Side-chain replacements in a nanobody against an AlpA family regulator

Target, an AlpA family transcriptional regulator from Ruminobacter amylophilus: MENINTGIGNIVTVNGKRYRVIFEEIKDEHLKRLLSIKEVCSIYGIPRTKIYNMIRTHAFPEGAVVKMEGRATKFNAEIVNDFFVNEY

Starting nanobody: QVKLEESGGGLVQAGGSLRLSCAASGSTSDLFFMGWFRQAPGKEREFVADISVSGGSTYYADSVKGRFTIYRDNYKNTVYLQMNSLKPEDTAVYYCNAVTREDLVTYWGQGTQVTVSS

The site on the target has a helical part, including Ile37 and the stretch from Arg48 to Thr57, and a loop running from Lys67 to Thr73. The binder's CDR1, CDR2 and framework Phe47 face the helical part. Its CDR3 touches both parts and pairs with the target loop through backbone hydrogen bonds. Residues are numbered sequentially along each chain, without an antibody numbering scheme.

All structures and outcomes here are computed, and none has been checked by experiment. Each candidate carries one replacement and is compared with the template, the best design up to that point.

1. Changing tyrosine 59 to valine in CDR2 sharply decreases predicted affinity. The binder's Tyr59 lies against target Arg56, whereas the valine candidate has no reliable docked structure. A short, branched side chain probably cannot replace the broad face that a ring offers to arginine.

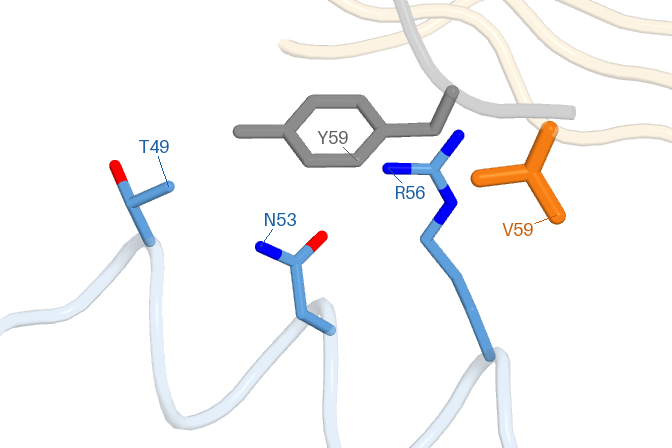
Tyrosine 59 to valine near target Thr49, Asn53 and Arg56, with the old side chain gray, the new one orange and target residues blue. Throughout, dashed lines are the polar contacts of just the one model drawn; the text follows the consensus of the predictions, so the two can differ.

2. With arginine 101 changed to methionine in CDR3, predicted affinity decreases greatly. Both residues make a backbone hydrogen bond with target Arg48, but only arginine also packs against it. That loss may contribute, and a new contact between binder Val105 and target Ala72 does not compensate.

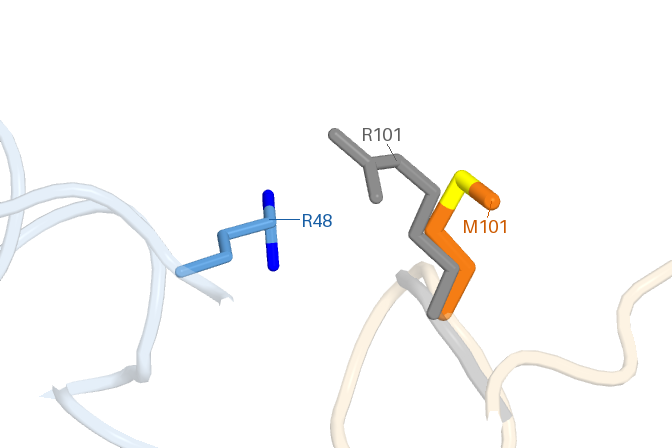
Arginine 101 to methionine beside target Arg48.

3. Phenylalanine 32 to tryptophan, in CDR1, leaves predicted affinity about the same. The larger ring covers the same target residues, Arg48, Thr49 and Tyr52. Elsewhere, binder Val105 reaches target Ala72, while binder Asp50 loses its hydrogen bond to target Tyr52. The extra bulk seems to fit without net benefit, and the template is unchanged.

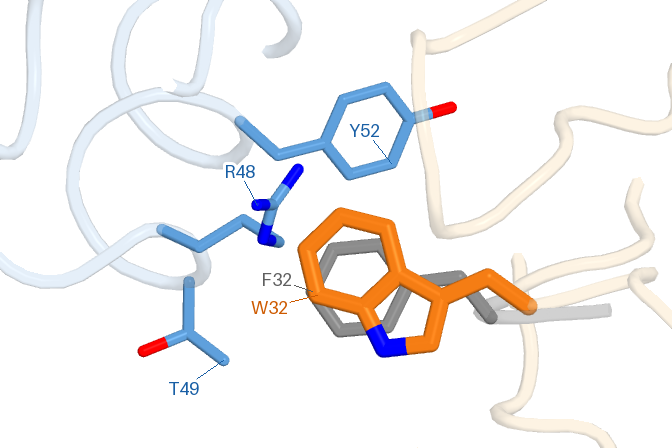
Phenylalanine 32 to tryptophan with target Arg48, Thr49 and Tyr52.

4. Predicted affinity increases when phenylalanine 33 is changed to tyrosine in CDR1. Either ring rests against target Tyr52, and the added hydroxyl has no identified partner. The only new feature is the approach of binder Arg101 to the similarly charged target Arg48, so the contacts do not explain the gain. This candidate becomes the template.

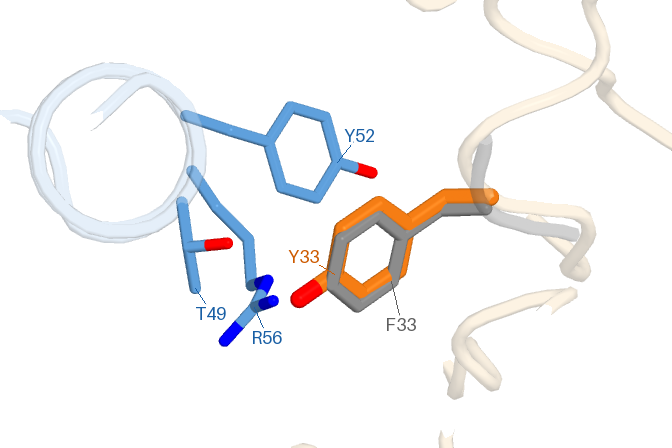
Phenylalanine 33 to tyrosine near target Thr49, Tyr52 and Arg56.

5. The neighboring replacement, phenylalanine 32 to tyrosine, brings a large decrease in predicted affinity. In the template, Phe32 packs against target Arg48 and Tyr52. Tyrosine keeps Tyr52 and forms a hydrogen bond to target Thr49, but gives up Arg48. Binder Arg101 also draws away from Arg48, while binder Tyr107 meets target Gly70. Since tryptophan both covers Arg48 and is tolerated, that packing may be worth more than the new hydrogen bond.

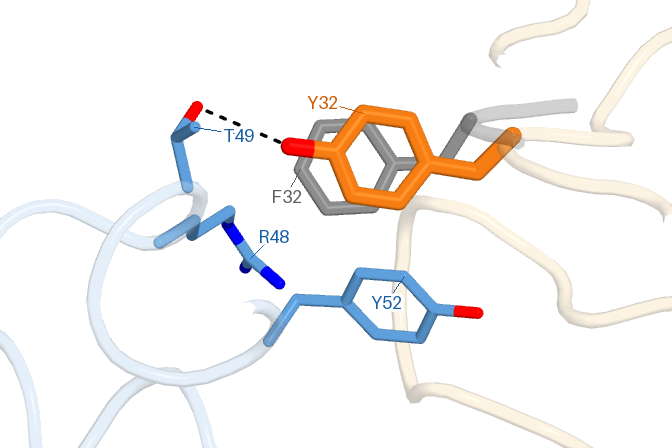
Phenylalanine 32 to tyrosine with target Arg48, Thr49 and Tyr52.

6. Leucine 104 to isoleucine, in CDR3, decreases predicted affinity. Both isomers touch target Ile37 and make a backbone hydrogen bond to target Thr73, and isoleucine adds packing on Thr73. The close approach of binder Arg101 to target Arg48 disappears. The contacts show no clear cause, though branching nearer the backbone may suit this hydrophobic spot less well.

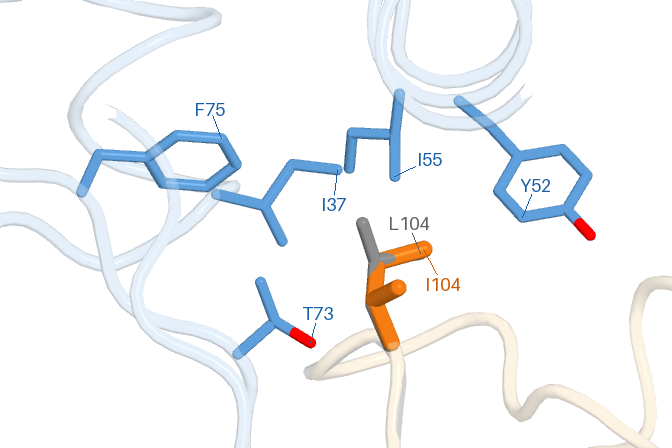
Leucine 104 to isoleucine among target Ile37, Tyr52, Ile55, Thr73 and Phe75.

7. Predicted affinity decreases with arginine 101 to glutamate. An acid might seem a natural partner for target Arg48, and it removes the pairing of like charges, but no salt bridge forms. The backbone hydrogen bond survives, and binder Tyr107 gains contact with target Gly70. As with methionine, packing on Arg48 is lost, which suggests that fit matters more here than charge alone.

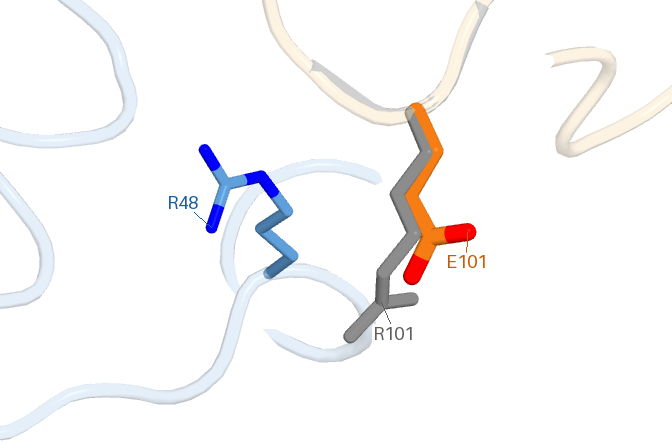
Arginine 101 to glutamate beside target Arg48.

8. Changing aspartate 50 to tryptophan in CDR2 decreases predicted affinity steeply. The binder's Asp50 accepts a hydrogen bond from target Tyr52 and forms a salt bridge with target Arg56. With tryptophan, no trustworthy model of the complex emerges. The bulky, neutral ring cannot supply the carboxylate's interactions and may also crowd the site.

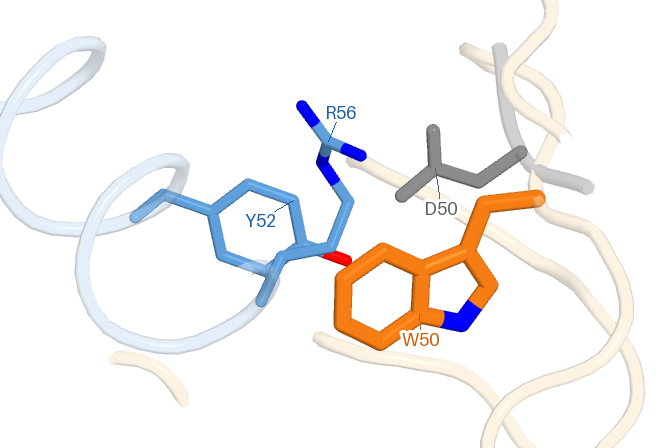
Aspartate 50 to tryptophan with target Tyr52 and Arg56.

9. Leucine 104 to tyrosine causes a large decrease in predicted affinity. The ring leaves target Ile37 for Tyr52, Ile55 and Thr73, and the binder shifts, although the backbone bond to Thr73 holds. Binder Tyr33 moves from target Tyr52 to Arg56, where it packs and forms a hydrogen bond. Binder Phe32 and Phe47 lose target Arg48 and Arg56, respectively, and binder Glu44 comes near the like charge of target Glu62. The new side chain seems to be accommodated only at the expense of the wider interface.

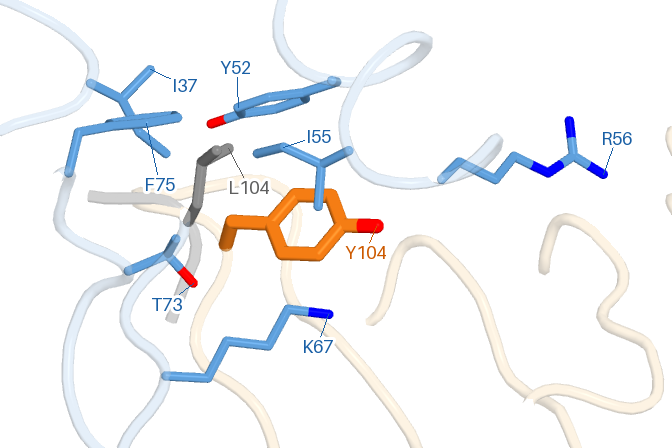
Leucine 104 to tyrosine among target Ile37, Tyr52, Ile55, Arg56, Lys67, Thr73 and Phe75.

10. When leucine 104 is changed to lysine, predicted affinity decreases greatly. Leucine lies against the nonpolar target Ile37, while the lysine candidate cannot be placed on the target with confidence. Burying a charge in these hydrophobic surroundings is probably too costly.

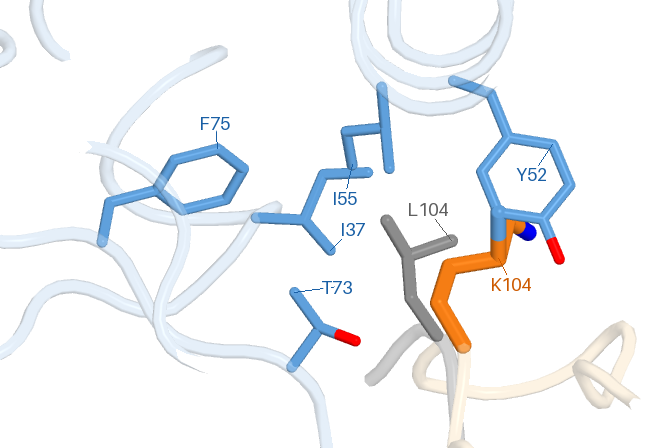
Leucine 104 to lysine among target Ile37, Tyr52, Ile55, Thr73 and Phe75.

11. Tyrosine 33 to leucine sharply decreases predicted affinity. The template sets the ring of Tyr33 against that of target Tyr52, and with leucine the binding arrangement becomes uncertain. Both phenylalanine and tyrosine support the complex, so a flat aromatic surface seems to matter beyond simple hydrophobicity.

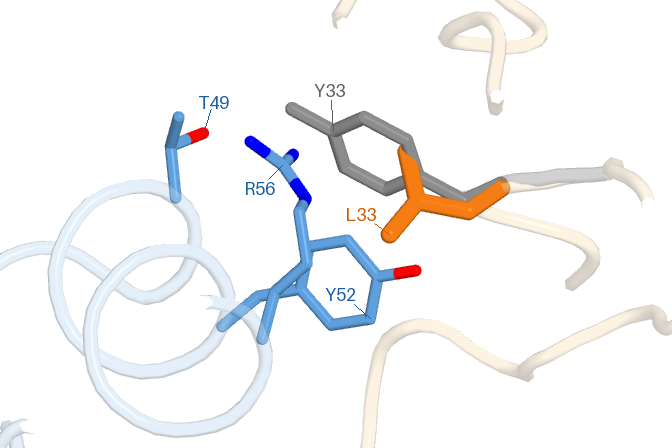
Tyrosine 33 to leucine, laid onto the template's pose, near target Thr49, Tyr52 and Arg56.

12. A large decrease in predicted affinity follows from tyrosine 33 to glycine. The side chain that meets target Tyr52 is gone altogether, and no dependable complex is obtained. Glycine may also loosen CDR1, but the leucine result suggests that losing the ring is explanation enough.

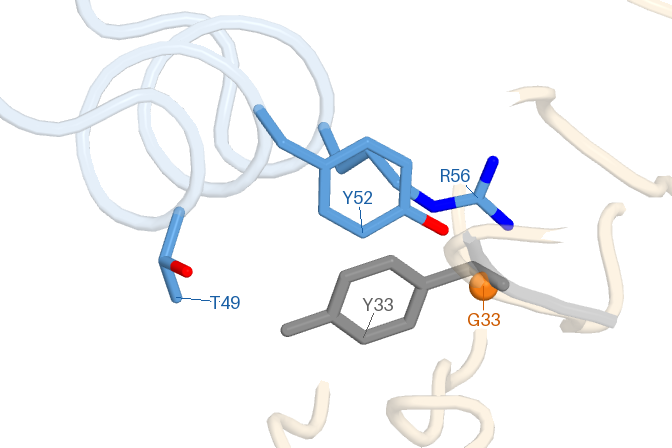
Tyrosine 33 to glycine near target Thr49, Tyr52 and Arg56.

13. Valine 105 to serine, in CDR3, has little effect on predicted affinity. Valine packs against target Gly70 and Arg71, whereas serine forms hydrogen bonds to the backbone of target Arg71 and Ala72. Binder Tyr107 picks up contact with Gly70, and binder Arg101 moves away from target Arg48. Polar bonding appears to be an even trade for packing along this loop, and the template keeps valine.

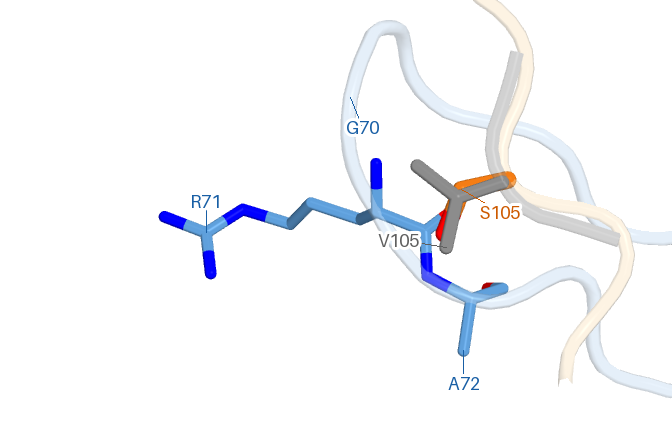
Valine 105 to serine along target Gly70, Arg71 and Ala72.

14. Predicted affinity is essentially unchanged by valine 105 to isoleucine. The longer side chain retains target Gly70 and Arg71 and extends to Ala72. Taken with serine, this suggests a permissive position where a little more contact earns nothing. Valine again stays.

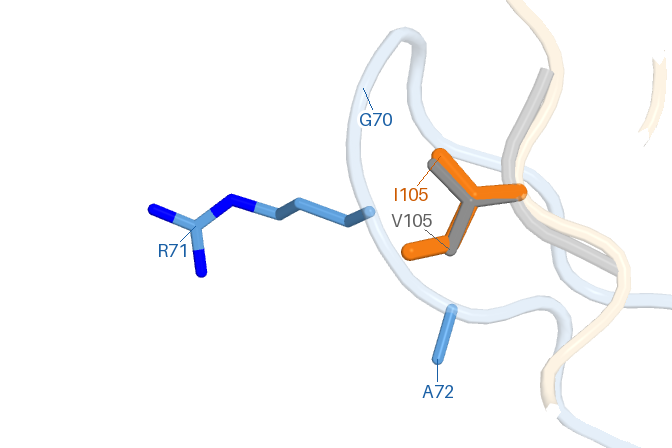
Valine 105 to isoleucine along target Gly70, Arg71 and Ala72.

15. Aspartate 103 to histidine, in CDR3, decreases predicted affinity. Histidine preserves both the packing on target Ala72 and the backbone pairing with target Thr73, so the direct contacts offer no explanation. The aspartate may help to shape CDR3, or its negative charge may suit a site rich in arginine.

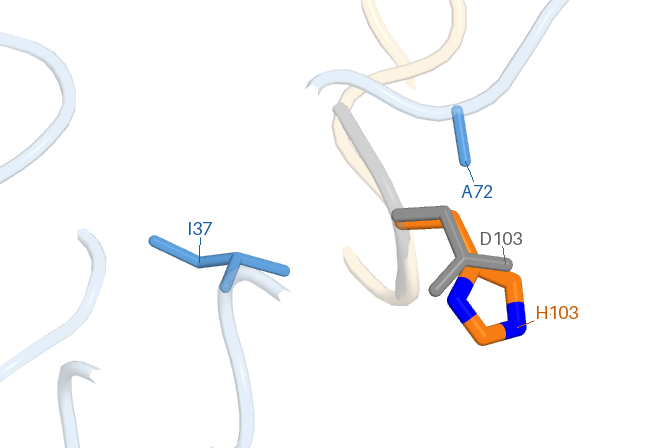
Aspartate 103 to histidine near target Ile37 and Ala72.

16. With aspartate 103 changed to phenylalanine, predicted affinity decreases. The contacts with target Ala72 and Thr73 persist, and the ring finds no further partner. As with histidine, binder Arg101 is no longer close to target Arg48. The two results suggest a preference for a small or acidic residue, without separating size from charge.

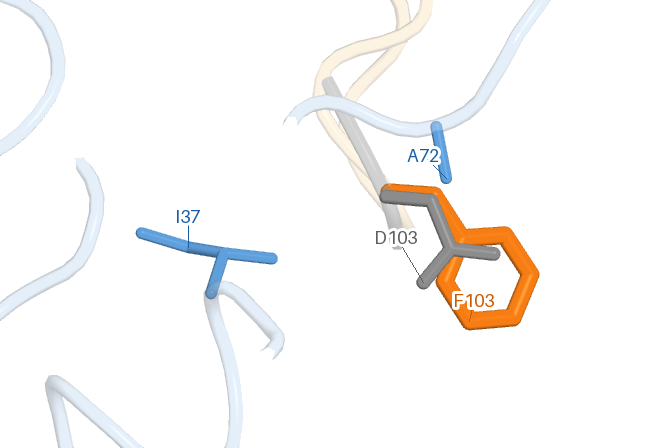
Aspartate 103 to phenylalanine near target Ile37 and Ala72.

17. Changing leucine 104 to phenylalanine increases predicted affinity. The ring keeps target Ile37 and also reaches Arg48, Ile51, Tyr52 and Ile55, with the backbone bond to target Thr73 intact. Phenylalanine appears to fill a hydrophobic pocket that leucine only partly occupies. Tyrosine differs only by a hydroxyl, which presumably is too long or too polar for this space. Binder Arg101 also leaves the like charge of Arg48, but that happens in poorer candidates too and is unlikely to be the cause. This candidate, carrying Tyr33 and Phe104, becomes the template.

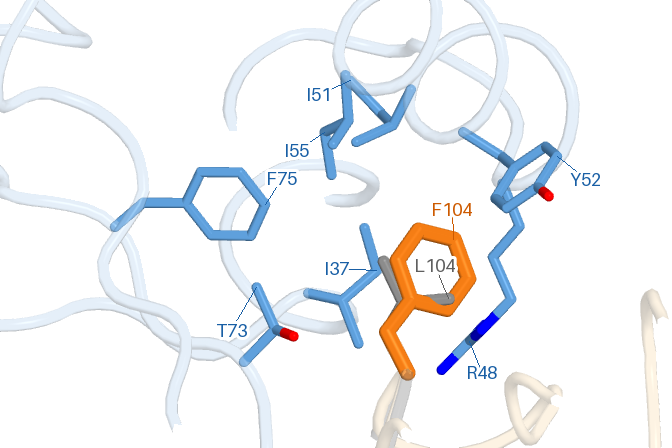
Leucine 104 to phenylalanine among target Ile37, Arg48, Ile51, Tyr52, Ile55, Thr73 and Phe75.

18. Predicted affinity increases with threonine 106 to aspartate in CDR3. Threonine's hydrogen bond to target Lys67 gives way to a salt bridge, while the backbone pairing with target Gly70 remains. The gain probably comes from adding charge attraction where the side chain is already within reach of the lysine. The replacement is kept.

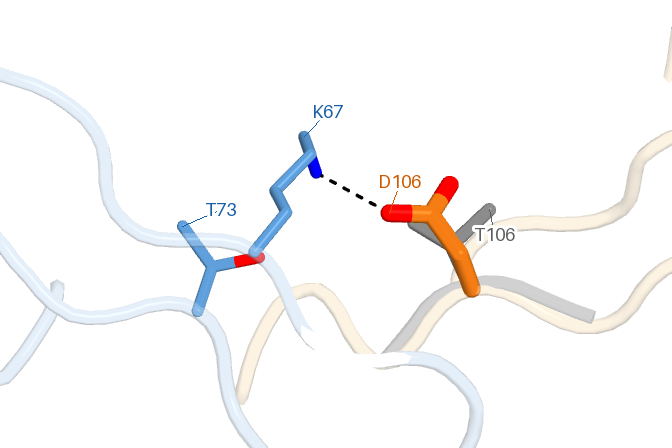
Threonine 106 to aspartate with target Lys67 and Thr73.

The best design overall combines phenylalanine 33 to tyrosine, leucine 104 to phenylalanine and threonine 106 to aspartate. Its interface is modelled with confidence, and its predicted affinity is far higher than that of the starting nanobody.

Final nanobody: QVKLEESGGGLVQAGGSLRLSCAASGSTSDLFYMGWFRQAPGKEREFVADISVSGGSTYYADSVKGRFTIYRDNYKNTVYLQMNSLKPEDTAVYYCNAVTREDFVDYWGQGTQVTVSS

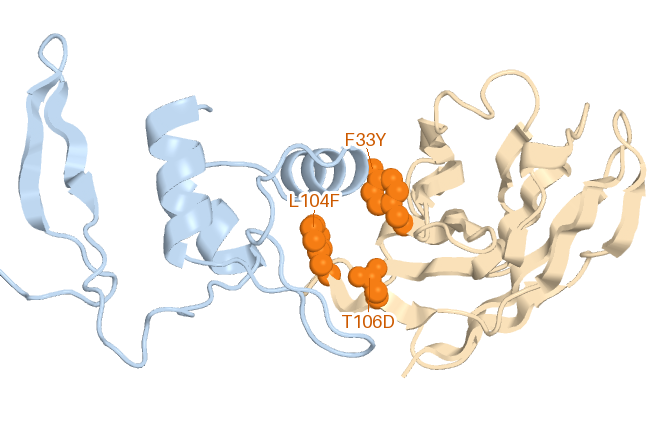
The whole final complex, with the target pale blue, the binder pale orange and the side chains that differ from the start as orange spheres.

Against the helical part of this target, the predictions favor aromatic side chains on the binder. These are phenylalanine or tryptophan at 32 over target Arg48, tyrosine at 33 against target Tyr52, and tyrosine at 59 against target Arg56. At 104 they favor phenylalanine, in the pocket lined by target Ile37, Ile51, Tyr52 and Ile55. They also favor acids that reach basic partners, with binder Asp50 meeting target Arg56 and binder Asp106 meeting target Lys67. Binder Arg101 and Asp103 are best retained, for less certain reasons, along a CDR3 whose backbone bonds to target Arg48, Gly70 and Thr73. Position 105 accepts valine, isoleucine or serine.

The predictions disfavor losing the ring at binder position 33 or 59, and putting a bulky ring in place of the aspartate at 50 or 103. They also argue against tyrosine at 32 and against isoleucine, tyrosine or lysine at 104. A hydroxyl must therefore be judged by its position, since tyrosine outperforms phenylalanine at 33 but falls well short of it at 32 and 104.